Engineer: What is the target?

Analyst: It is a TatD family hydrolase from Dictyoglomus, possibly just one domain of it. The site is a helical surface with neighbouring loops, facing the first and third helices of a 67-residue minibinder. All structures here are computed, and every outcome reflects how a model scores the interface, not a measurement.

Engineer: The target sequence is MWTDTHVHLNDERIYPQWREYVERAKKNGVVSFFVVGYDWESSLRANHLSIFEGIYSIIGVHPHESSSPYVDELDWKSLVTEKTLAIGEIGLDYYRLHSPKEKQKEVFSRFIQFAKEVNRPIVIHCRDAWKDLIDIMKAEKVWEVGGIMHSYSGSYETFKLVSEWNFLFSFSGPITYPNAKNLREVLKKIPLEYIVIETDAPYLPPQSCRGKMNEPAYLPEIAEKISELKNVSLEDLSIKFRENLKNLFGKEI

The starting binder is MRERIRKFYRELIRELLEFIKKNPDNRELLSKLRKALANAKGEKELMKVYKKAFKIVRKYREKKEKR

The predicted pose of the binder on its target:
Amino acid sequence: MWTDTHVHLNDERIYPQWREYVERAKKNGVVSFFVVGYDWESSLRANHLSIFEGIYSIIGVHPHESSSPYVDELDWKSLVTEKTLAIGEIGLDYYRLHSPKEKQKEVFSRFIQFAKEVNRPIVIHCRDAWKDLIDIMKAEKVWEVGGIMHSYSGSYETFKLVSEWNFLFSFSGPITYPNAKNLREVLKKIPLEYIVIETDAPYLPPQSCRGKMNEPAYLPEIAEKISELKNVSLEDLSIKFRENLKNLFGKEI
Amino acid sequence: MRERIRKFYRELIRELLEFIKKNPDNRELLSKLRKALANAKGEKELMKVYKKAFKIVRKYREKKEKR
């Protein structure tokens, strides 16, 4: 049984038919869904979906949304519920600067502080911003709450550093791509107790589904790839991933 | 943008009220929530109605999850 640790059922392309996407995923053994916000409205949708069994919310501001007036104008603490597992998606994205770097850093720091205030782990996005990301994570003492490095694309050296801070590392569709040899080599070096999986749907379909919109029903293809790469049965992976999540969140997911 | 947020809250609240309606023991509570929704004029009022309805529905879901 699988948990999709990062899915956007709250995305406008999925949300109108979210029940159908969830039911297809359940047929494939996906029983838990972490629905991730990236702004206020999507965070509220994530919370709304978390009413249903097996659906949890993650609320926050994606680096692309750092310039939104709603970052400052709205009471983010008021959105936290008992089904809100973490604060995220937050972090830095220097690949495409939809918001200035300095604004991204400001908002990232503030949402780490928010996570500590509400005692929740964080879910981190990083693209082309590793130095600044690590500097902020150290300055804000992220080990006080821990988190998940979403769709990990960093080096093994970065893994070694961040793994000391109570972090899990999720892998998504890119692990299946022909040209992702370096990513697979990093995955092979990372011990299983640090690994979880996600789809990031509707984005990043696994290789067999390129050209189609991604969905949580494809999560088992990512698990199958990891089973092959780590030479570990799917049953043992399922148990290990659930143990990893229990250790991070302090409760059965 | 503010009107979009209010409209969004109203839609979500209506969904929650339909869940509450399915349990006839909640008739008085449903009536109170419908009055609060009708009287809510701004997003802060709508947010309060939403949070109250959310808590009620979660309470029922939590009870079922325990079996």
């Amino acid at each position: 049984m699988w948990t999709d640790t990062h899915v956007h059922l709250n995305d406008e392309r999925i949300y109108p038919q979210w029940r159908e996407y969830v039911e297809r995923a359940k047929k494939n053994g996906v029983v838990s869904f972490f629905v991730v916000g990236y702004d206020w409205e999507s965070s509220l949708r994530a919370n709304h979906l978390s009413i249903f069994e097996g659906i949890y919310s993650i609320i926050g501001v994606h680096p692309h949304e750092s310039s939104s007036p709603y970052v400052d104008e709205l009471d983010w603490k008021s959105l936290v519920t008992e089904k809100t597992l973490a604060i995220g998606e937050i972090g830095l994205d220097y690949y495409r600067l939809h918001s200035p770097k300095e604004k991204q850093k400001e908002v990232f720091s503030r949402f780490i502080q928010f996570a500590k205030e509400v005692n929740r782990p964080i879910v981190i996005h990083c693209r082309d911003a590793w130095k600044d990301l690590i500097d902020i994570m150290k300055a804000e003492k992220v080990w006080e709450v821990g988190g998940i490095m979403h769709s990990y694309s960093g080096s093994y050296e970065t893994f070694k550093l961040v793994s000391e801070w109570n972090f899990l590392f999720s892998f998504s569709g890119p692990i299946t791509y022909p040209n992702a040899k370096n990513l697979r080599e990093v995955l092979k070096k990372i011990p299983l107790e640090y690994i979880v999986i996600e789809t990031d749907a509707p984005y990043l379909p696994p290789q067999s589904c390129r050209g189609k919109m991604n969905e949580p029903a494809y999560l088992p293809e990512i698990a199958e790839k990891i089973s092959e790469l780590k030479n570990v049965s799917l049953e043992d992976l399922s148990i290990k991933f659930r143990e990893n999540l229990k250790n991070l969140f302090g409760k059965e997911i | 943008m503010r009107e979009r947020i209010r409209k969004f809250y109203r839609e979500l609240i209506r969904e929650l009220l339909e869940f509450i309606k399915k349990n006839p023991d909640n008739r008085e509570l449903l009536s109170k929530l419908r009055k609060a929704l009708a009287n809510a004029k701004g997003e802060k009022e709508l947010m309060k109605v939403y949070k109250k309805a959310f808590k009620i529905v979660r309470k029922y879901r939590e009870k079922k999850e325990k079996r």

The first candidate is Tyr50Phe, in the binder's third helix. What happens?

Analyst: Tyr50 lies against target Leu44 and His48 and hydrogen bonds to His48. The replacement is predicted to be very harmful, and the model cannot place the binder reliably. Phenylalanine lacks only the hydroxyl, so that bond probably helps position the helix.

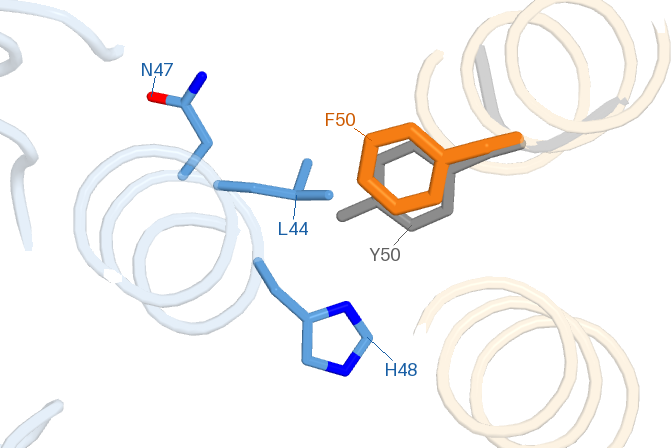
Tyr50Phe, overlaid on the earlier pose near Leu44, Asn47 and His48, with the old side chain gray, the new one orange and target residues blue. The close-ups each come from a single predicted structure, whose polar contacts are dashed; the description keeps to bonds found in a majority of the models.

Engineer: What about Met1Ser with Phe54Trp?

Analyst: Met1, at the binder's tip, contacts target Tyr70, while Phe54, in the third helix, meets target Ile51 and Thr81. The pair is far superior by the score and becomes the incumbent. Ser1 makes no lasting contact, but Trp54 also reaches target Glu82 and Lys83 and hydrogen bonds to the Asn47 backbone. Binder Met47 gains target Trp40, while binder Arg58 loses its salt bridge to Glu82. The larger ring and its NH are the likely cause, though neither replacement appears alone.

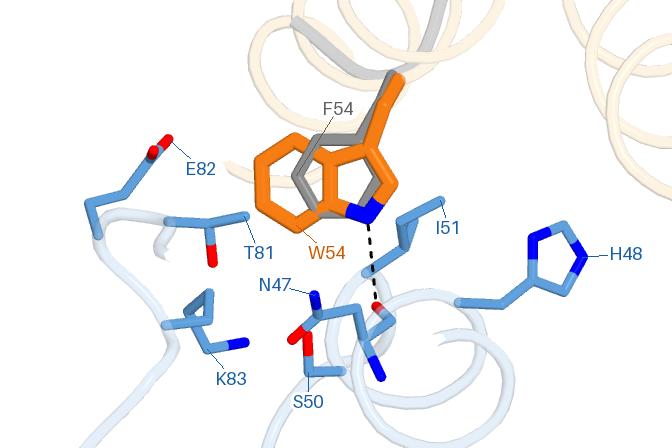
Phe54Trp among target Asn47, Ile51, Thr81, Glu82 and Lys83.

Engineer: How does Tyr50Phe fare with Trp54 present?

Analyst: Tyr50 still touches target Leu44 and bonds to His48. The candidate underperforms badly in silico, again with no dependable pose. Apparently the tryptophan cannot make up for the hydroxyl.

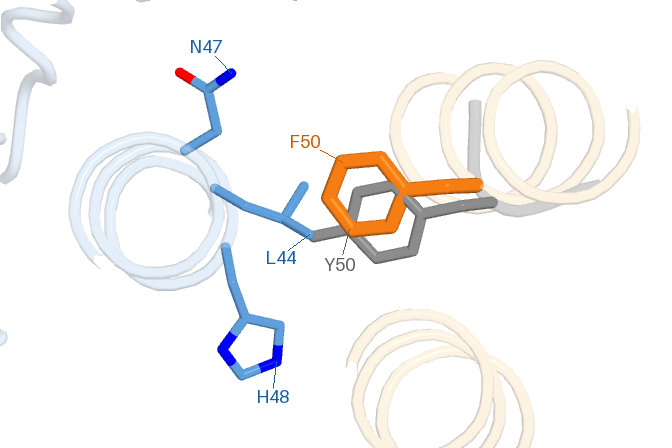
Tyr50Phe beside target Leu44, Asn47 and His48.

Engineer: And Arg2Gln with Leu12Ala, in the first helix?

Analyst: Arg2 forms a salt bridge with target Glu73, and Leu12 covers target Leu44 and His48. This candidate is inferior by the score. Gln2 only grazes Tyr70, and Ala12 keeps just His48. Binder Tyr50 trades Leu44 for His48, and binder Phe8 loses target Glu41. Thinner cover over Leu44 may be responsible, but the lost salt bridge could contribute.

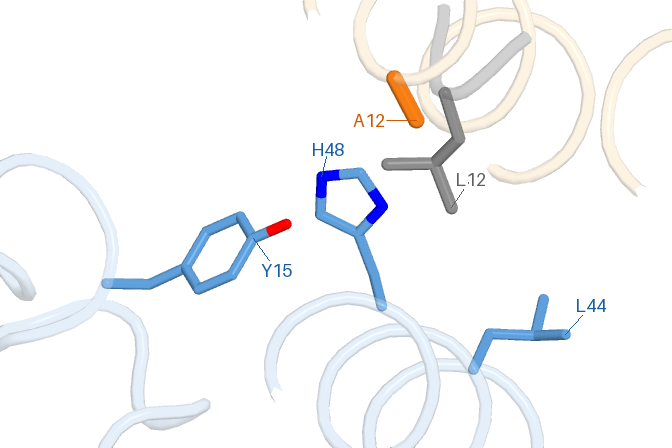
Leu12Ala near target Tyr15, Leu44 and His48.

Engineer: What does Arg58Ile do?

Analyst: In the third helix, Arg58 rests against target Ile51, hydrogen bonds to its backbone and touches the like-charged Lys83. The replacement is predicted to be harmful. Ile58 keeps only the side-chain contact with Ile51, and binder Met47 leaves Trp40. The backbone bond seems worth more than relief from the repulsion.

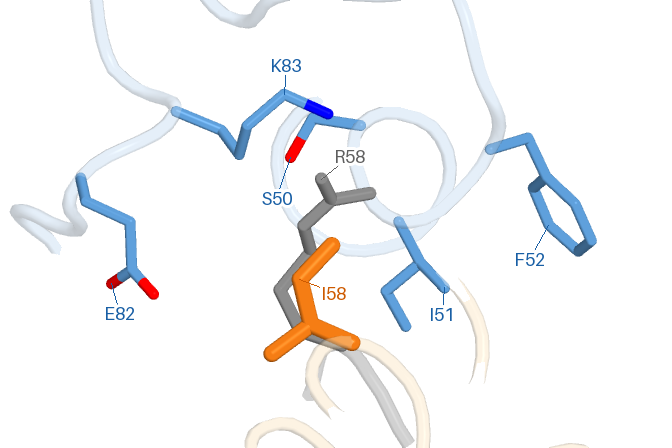
Arg58Ile near target Ile51, Glu82 and Lys83.

Engineer: Next is Arg2Leu with Glu15Met.

Analyst: Both sit in the first helix, where Arg2 pairs with target Glu73 and Glu15 hydrogen bonds to target His48. The candidate is far inferior by the score, and its placement is uncertain. Two polar links vanish together, so this result cannot say which matters.

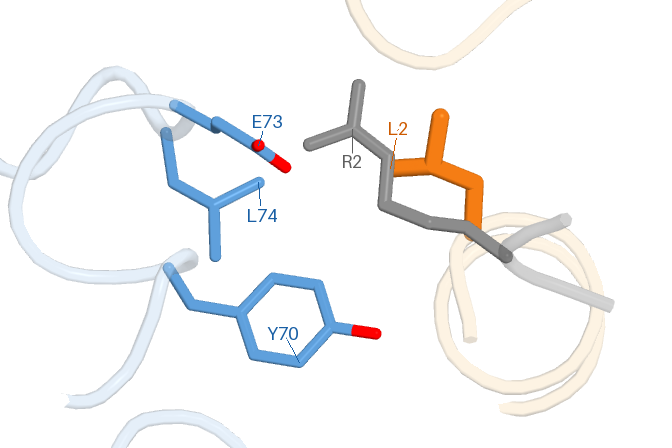
Arg2Leu near target Tyr70, Glu73 and Leu74.

Engineer: How about Arg61Leu?

Analyst: Late in the third helix, Arg61 leans on target Ile51 and Phe52. The replacement is predicted to be harmless, with no real gain, so the incumbent stays. Leucine touches the same two residues, suggesting that arginine contributes its hydrocarbon stem here more than its charge.

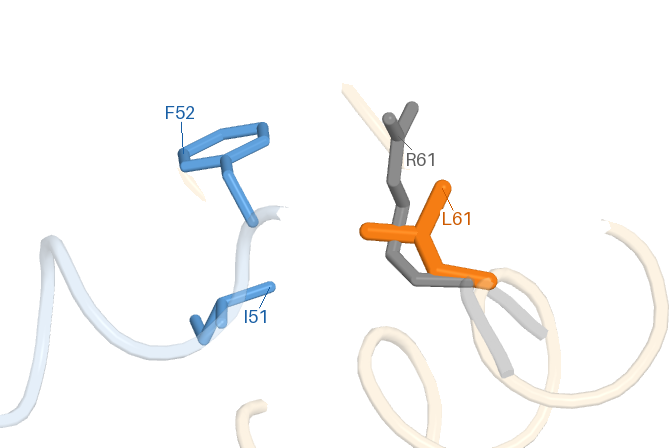
Arg61Leu beside target Ile51 and Phe52.

Engineer: And Phe8Leu?

Analyst: Phe8, in the first helix, sits against target Glu41, Leu44 and Arg45. The candidate outperforms the incumbent in silico and replaces it. Leu8 keeps all three neighbours, binder Glu11 gains a salt bridge to Arg45, and binder Tyr50 adds side-chain packing with His48. A smaller, more flexible hydrophobic group may let the helices settle more comfortably.

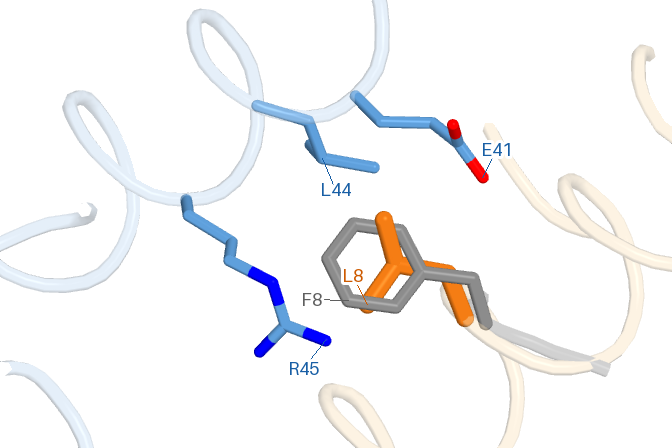
Phe8Leu against target Glu41, Leu44 and Arg45.

Engineer: What about Glu43Lys with Tyr50Gln?

Analyst: Glu43, in the third helix, just brushes target Leu74, while Tyr50 covers Leu44 and His48 and bonds to the latter. Together the replacements are predicted to be very harmful. Lys43 remains peripheral, whereas Gln50 hardly reaches Leu44 and loses His48. Position 50 is the likelier culprit, since a polar group without the ring seems unable to do tyrosine's job.

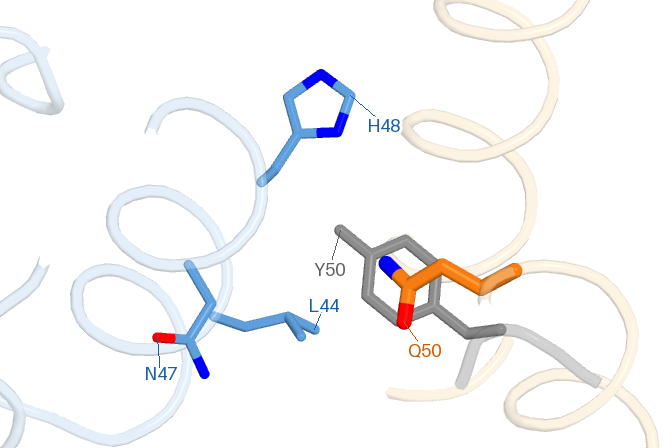
Tyr50Gln near target Leu44, Asn47 and His48.

Engineer: Does Leu17Ile matter?

Analyst: Leu17 is in the first helix and has no consistent target contact. The candidate is level with the incumbent by the score and is not kept. Isoleucine also stays clear of the target, which probably explains the tie.

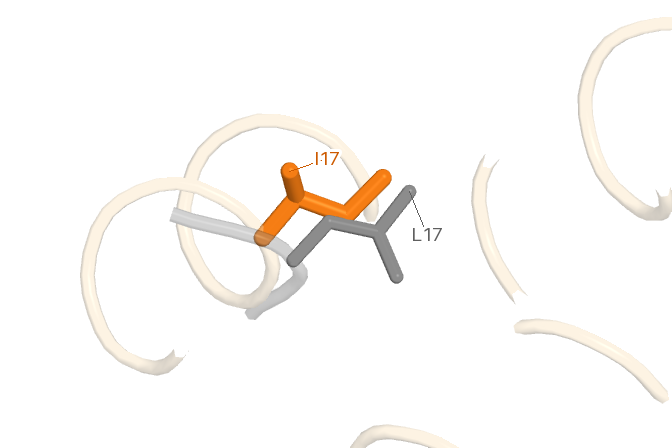
Leu17Ile, with no target residue close enough to be drawn.

Engineer: And binder Lys51Ser?

Analyst: From the third helix, Lys51 hydrogen bonds to the backbone of target Ser78. The replacement is predicted to be neutral, leaving the incumbent in place. Serine loses that contact, and the Glu11 salt bridge to Arg45 also goes, while small contacts appear elsewhere, such as binder Phe19 with target Phe52. Neither polar link appears essential.

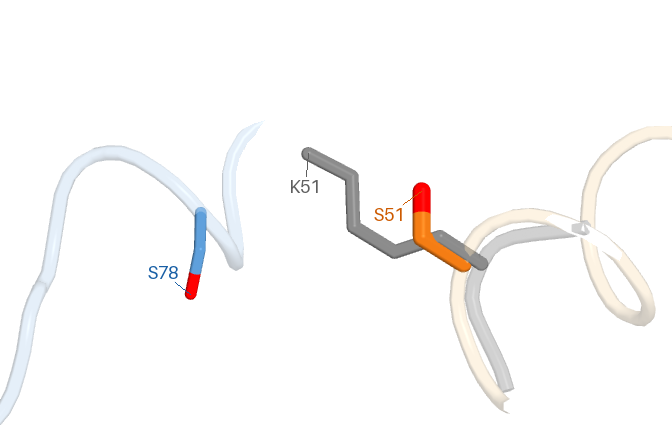
Lys51Ser near target Ser78.

Engineer: Now Arg2Leu with Glu43Val.

Analyst: Arg2 holds its salt bridge to target Glu73, and Glu43 skims Leu74. The pair is predicted to be helpful and becomes the incumbent. Leu2 lies against target Tyr70 and hydrogen bonds to it through its own backbone, while Val43 still only skims Leu74. Hydrophobic contact with the ring plausibly drives the gain, though Val43 may contribute. This also casts suspicion on Glu15Met in the earlier pairing with Arg2Leu, although the background differs.

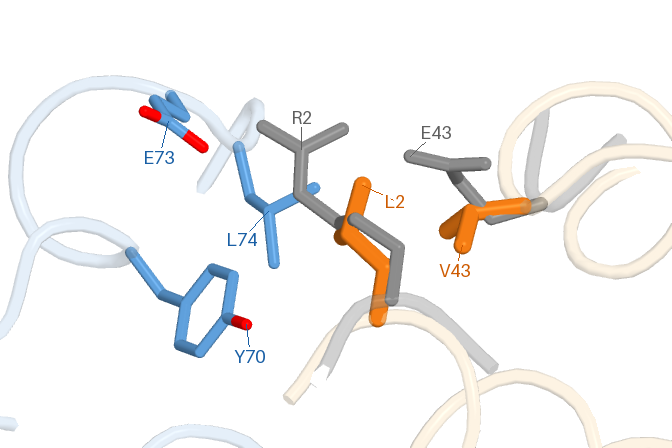
Arg2Leu and Glu43Val, with target Tyr70, Glu73 and Leu74.

Engineer: What follows from Leu2His with Glu11Ala?

Analyst: Leu2 engages target Tyr70, and Glu11, also in the first helix, now only grazes Arg45. The candidate performs about equally in silico and is not adopted. His2 keeps the packing with Tyr70 and swaps the backbone bond for a hydrogen bond to Glu73, while Ala11 has no stable contact. Position 2 seems to accept different side chains that meet the ring.

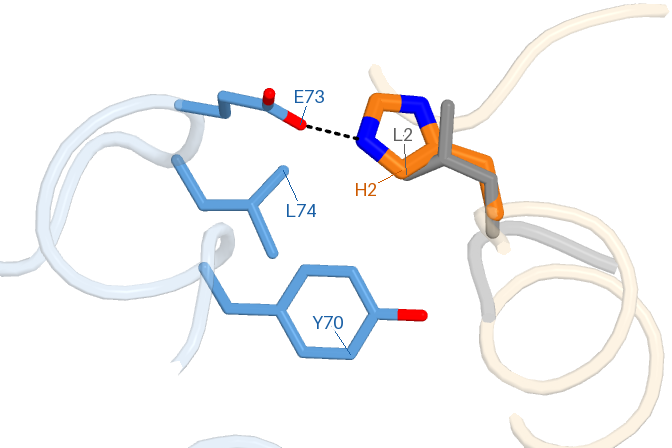
Leu2His beside target Tyr70, Glu73 and Leu74.

Engineer: How about Trp54Asn with Val57Tyr?

Analyst: Trp54 spans target Ile51, Thr81, Glu82 and Lys83 and bonds to the Asn47 backbone. Val57, a turn along, touches Ile51. This candidate underperforms by a wide margin in silico. Both new residues contact only Ile51, and binder Arg58 loses its backbone bond there, though it regains the Glu82 salt bridge. Losing the indole probably hurts, but crowding by Tyr57 could too.

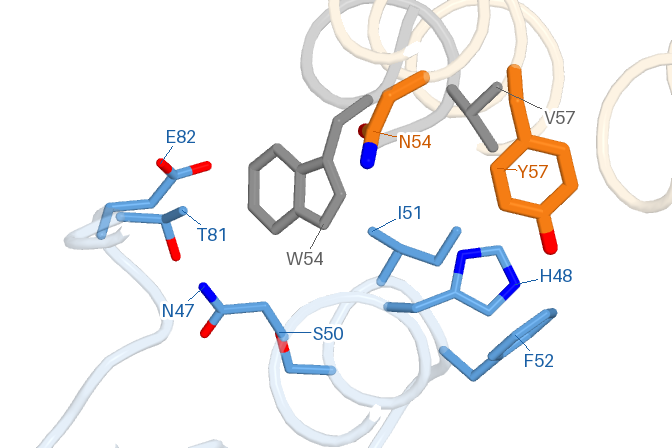
Trp54Asn and Val57Tyr around target Asn47, Ile51, Thr81 and Glu82.

Engineer: What does Tyr50Phe do in the present incumbent?

Analyst: Tyr50 contacts target Leu44 and His48, with its hydrogen bond intact. The replacement is inferior by the score. This time the pose holds and Phe50 touches both residues, so the missing bond to His48 is the most direct explanation.

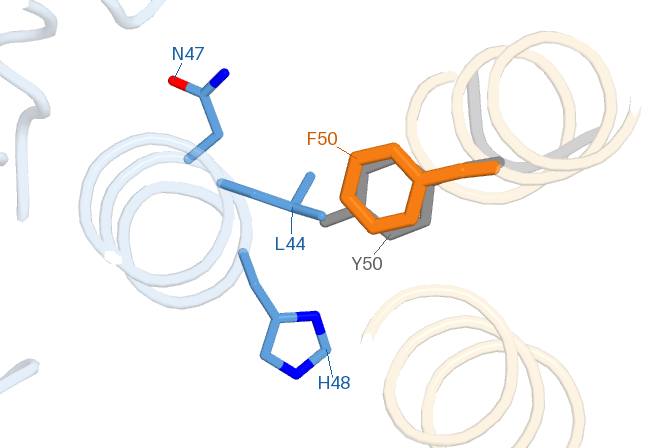
Tyr50Phe against target Leu44, Asn47 and His48.

Engineer: And Arg58Val?

Analyst: Arg58 still bonds to the backbone of target Ile51 and touches Ile51 and Lys83. Valine is predicted to be harmful. It retains only the packing with Ile51, as isoleucine does. Both lack a side-chain donor and are beta-branched, which helices disfavor, so either feature could be the cost.

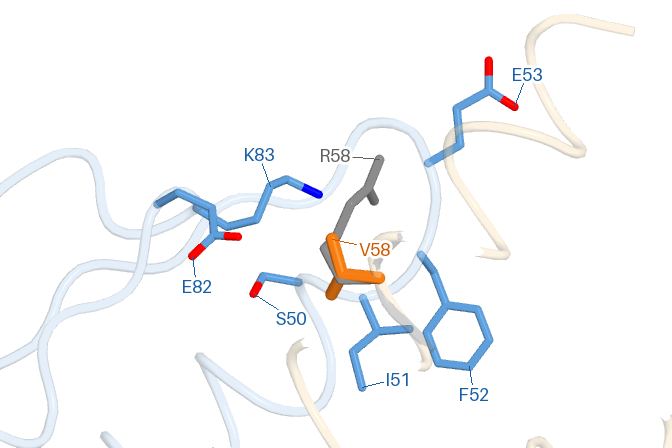
Arg58Val near target Ile51, Glu82 and Lys83.

Engineer: What about Leu16Val?

Analyst: Leu16, in the first helix, rests against target His48. The candidate is greatly inferior by the score. Val16 makes only glancing contact with His48 and Ile51, and binder Glu65 loses its bond to the backbone of target Glu53. Valine is probably too short to fill the space.

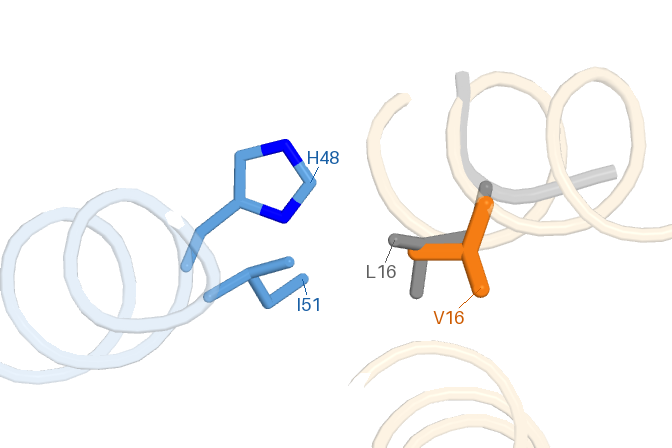
Leu16Val near target His48 and Ile51.

Engineer: And Leu12Asp?

Analyst: Leu12 covers target Leu44 and His48. The replacement underperforms severely in silico. Asp12 keeps only His48, and binder Tyr50 loses its packing with that residue. Like alanine, aspartate gives up Leu44, and it probably pays further for putting a charge in a hydrophobic patch.

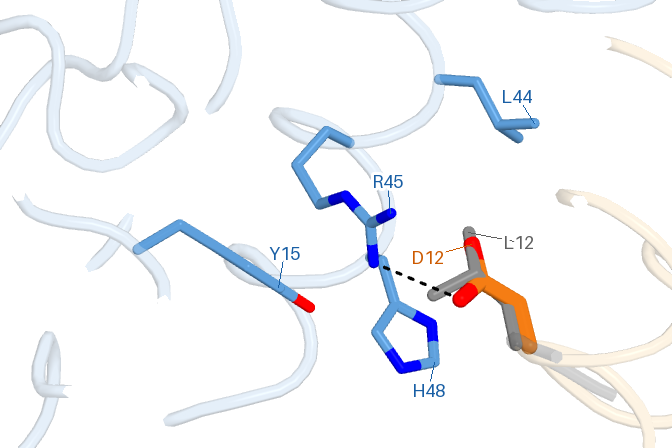
Leu12Asp among target Tyr15, Leu44, Arg45 and His48.

Engineer: Which design is best overall?

Analyst: The incumbent carrying Met1Ser, Arg2Leu, Phe8Leu, Glu43Val and Phe54Trp is far superior to the start by the score, and its interface is predicted with confidence. Its sequence is SLERIRKLYRELIRELLEFIKKNPDNRELLSKLRKALANAKGVKELMKVYKKAWKIVRKYREKKEKR

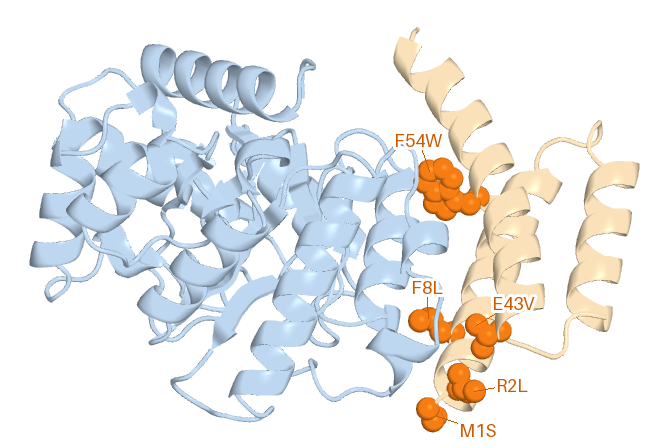
The final complex, with the target pale blue, the binder pale orange and side chains that differ from the start as orange spheres.

Engineer: So what does this target want from a binder?

Analyst: The predictions favor close hydrophobic cover of target Leu44 and His48, supplied by binder leucines at 8, 12 and 16 and by Tyr50, whose hydroxyl bonds to His48. Binder Glu15 also bonds to His48 and looks worth keeping, on less direct evidence. Around target Ile51, they favor tryptophan at 54 and arginine at 58, each combining packing with a hydrogen bond to the target's backbone. At position 2, leucine or histidine against target Tyr70 serves, and the Glu73 salt bridge is dispensable. Binder positions 11, 17, 51 and 61 tolerate the replacements tried. The predictions argue against shortening the side chains at 12 or 16, putting aspartate at 12, removing the ring or hydroxyl at 50, and trading the long donors at 54 and 58 for short residues.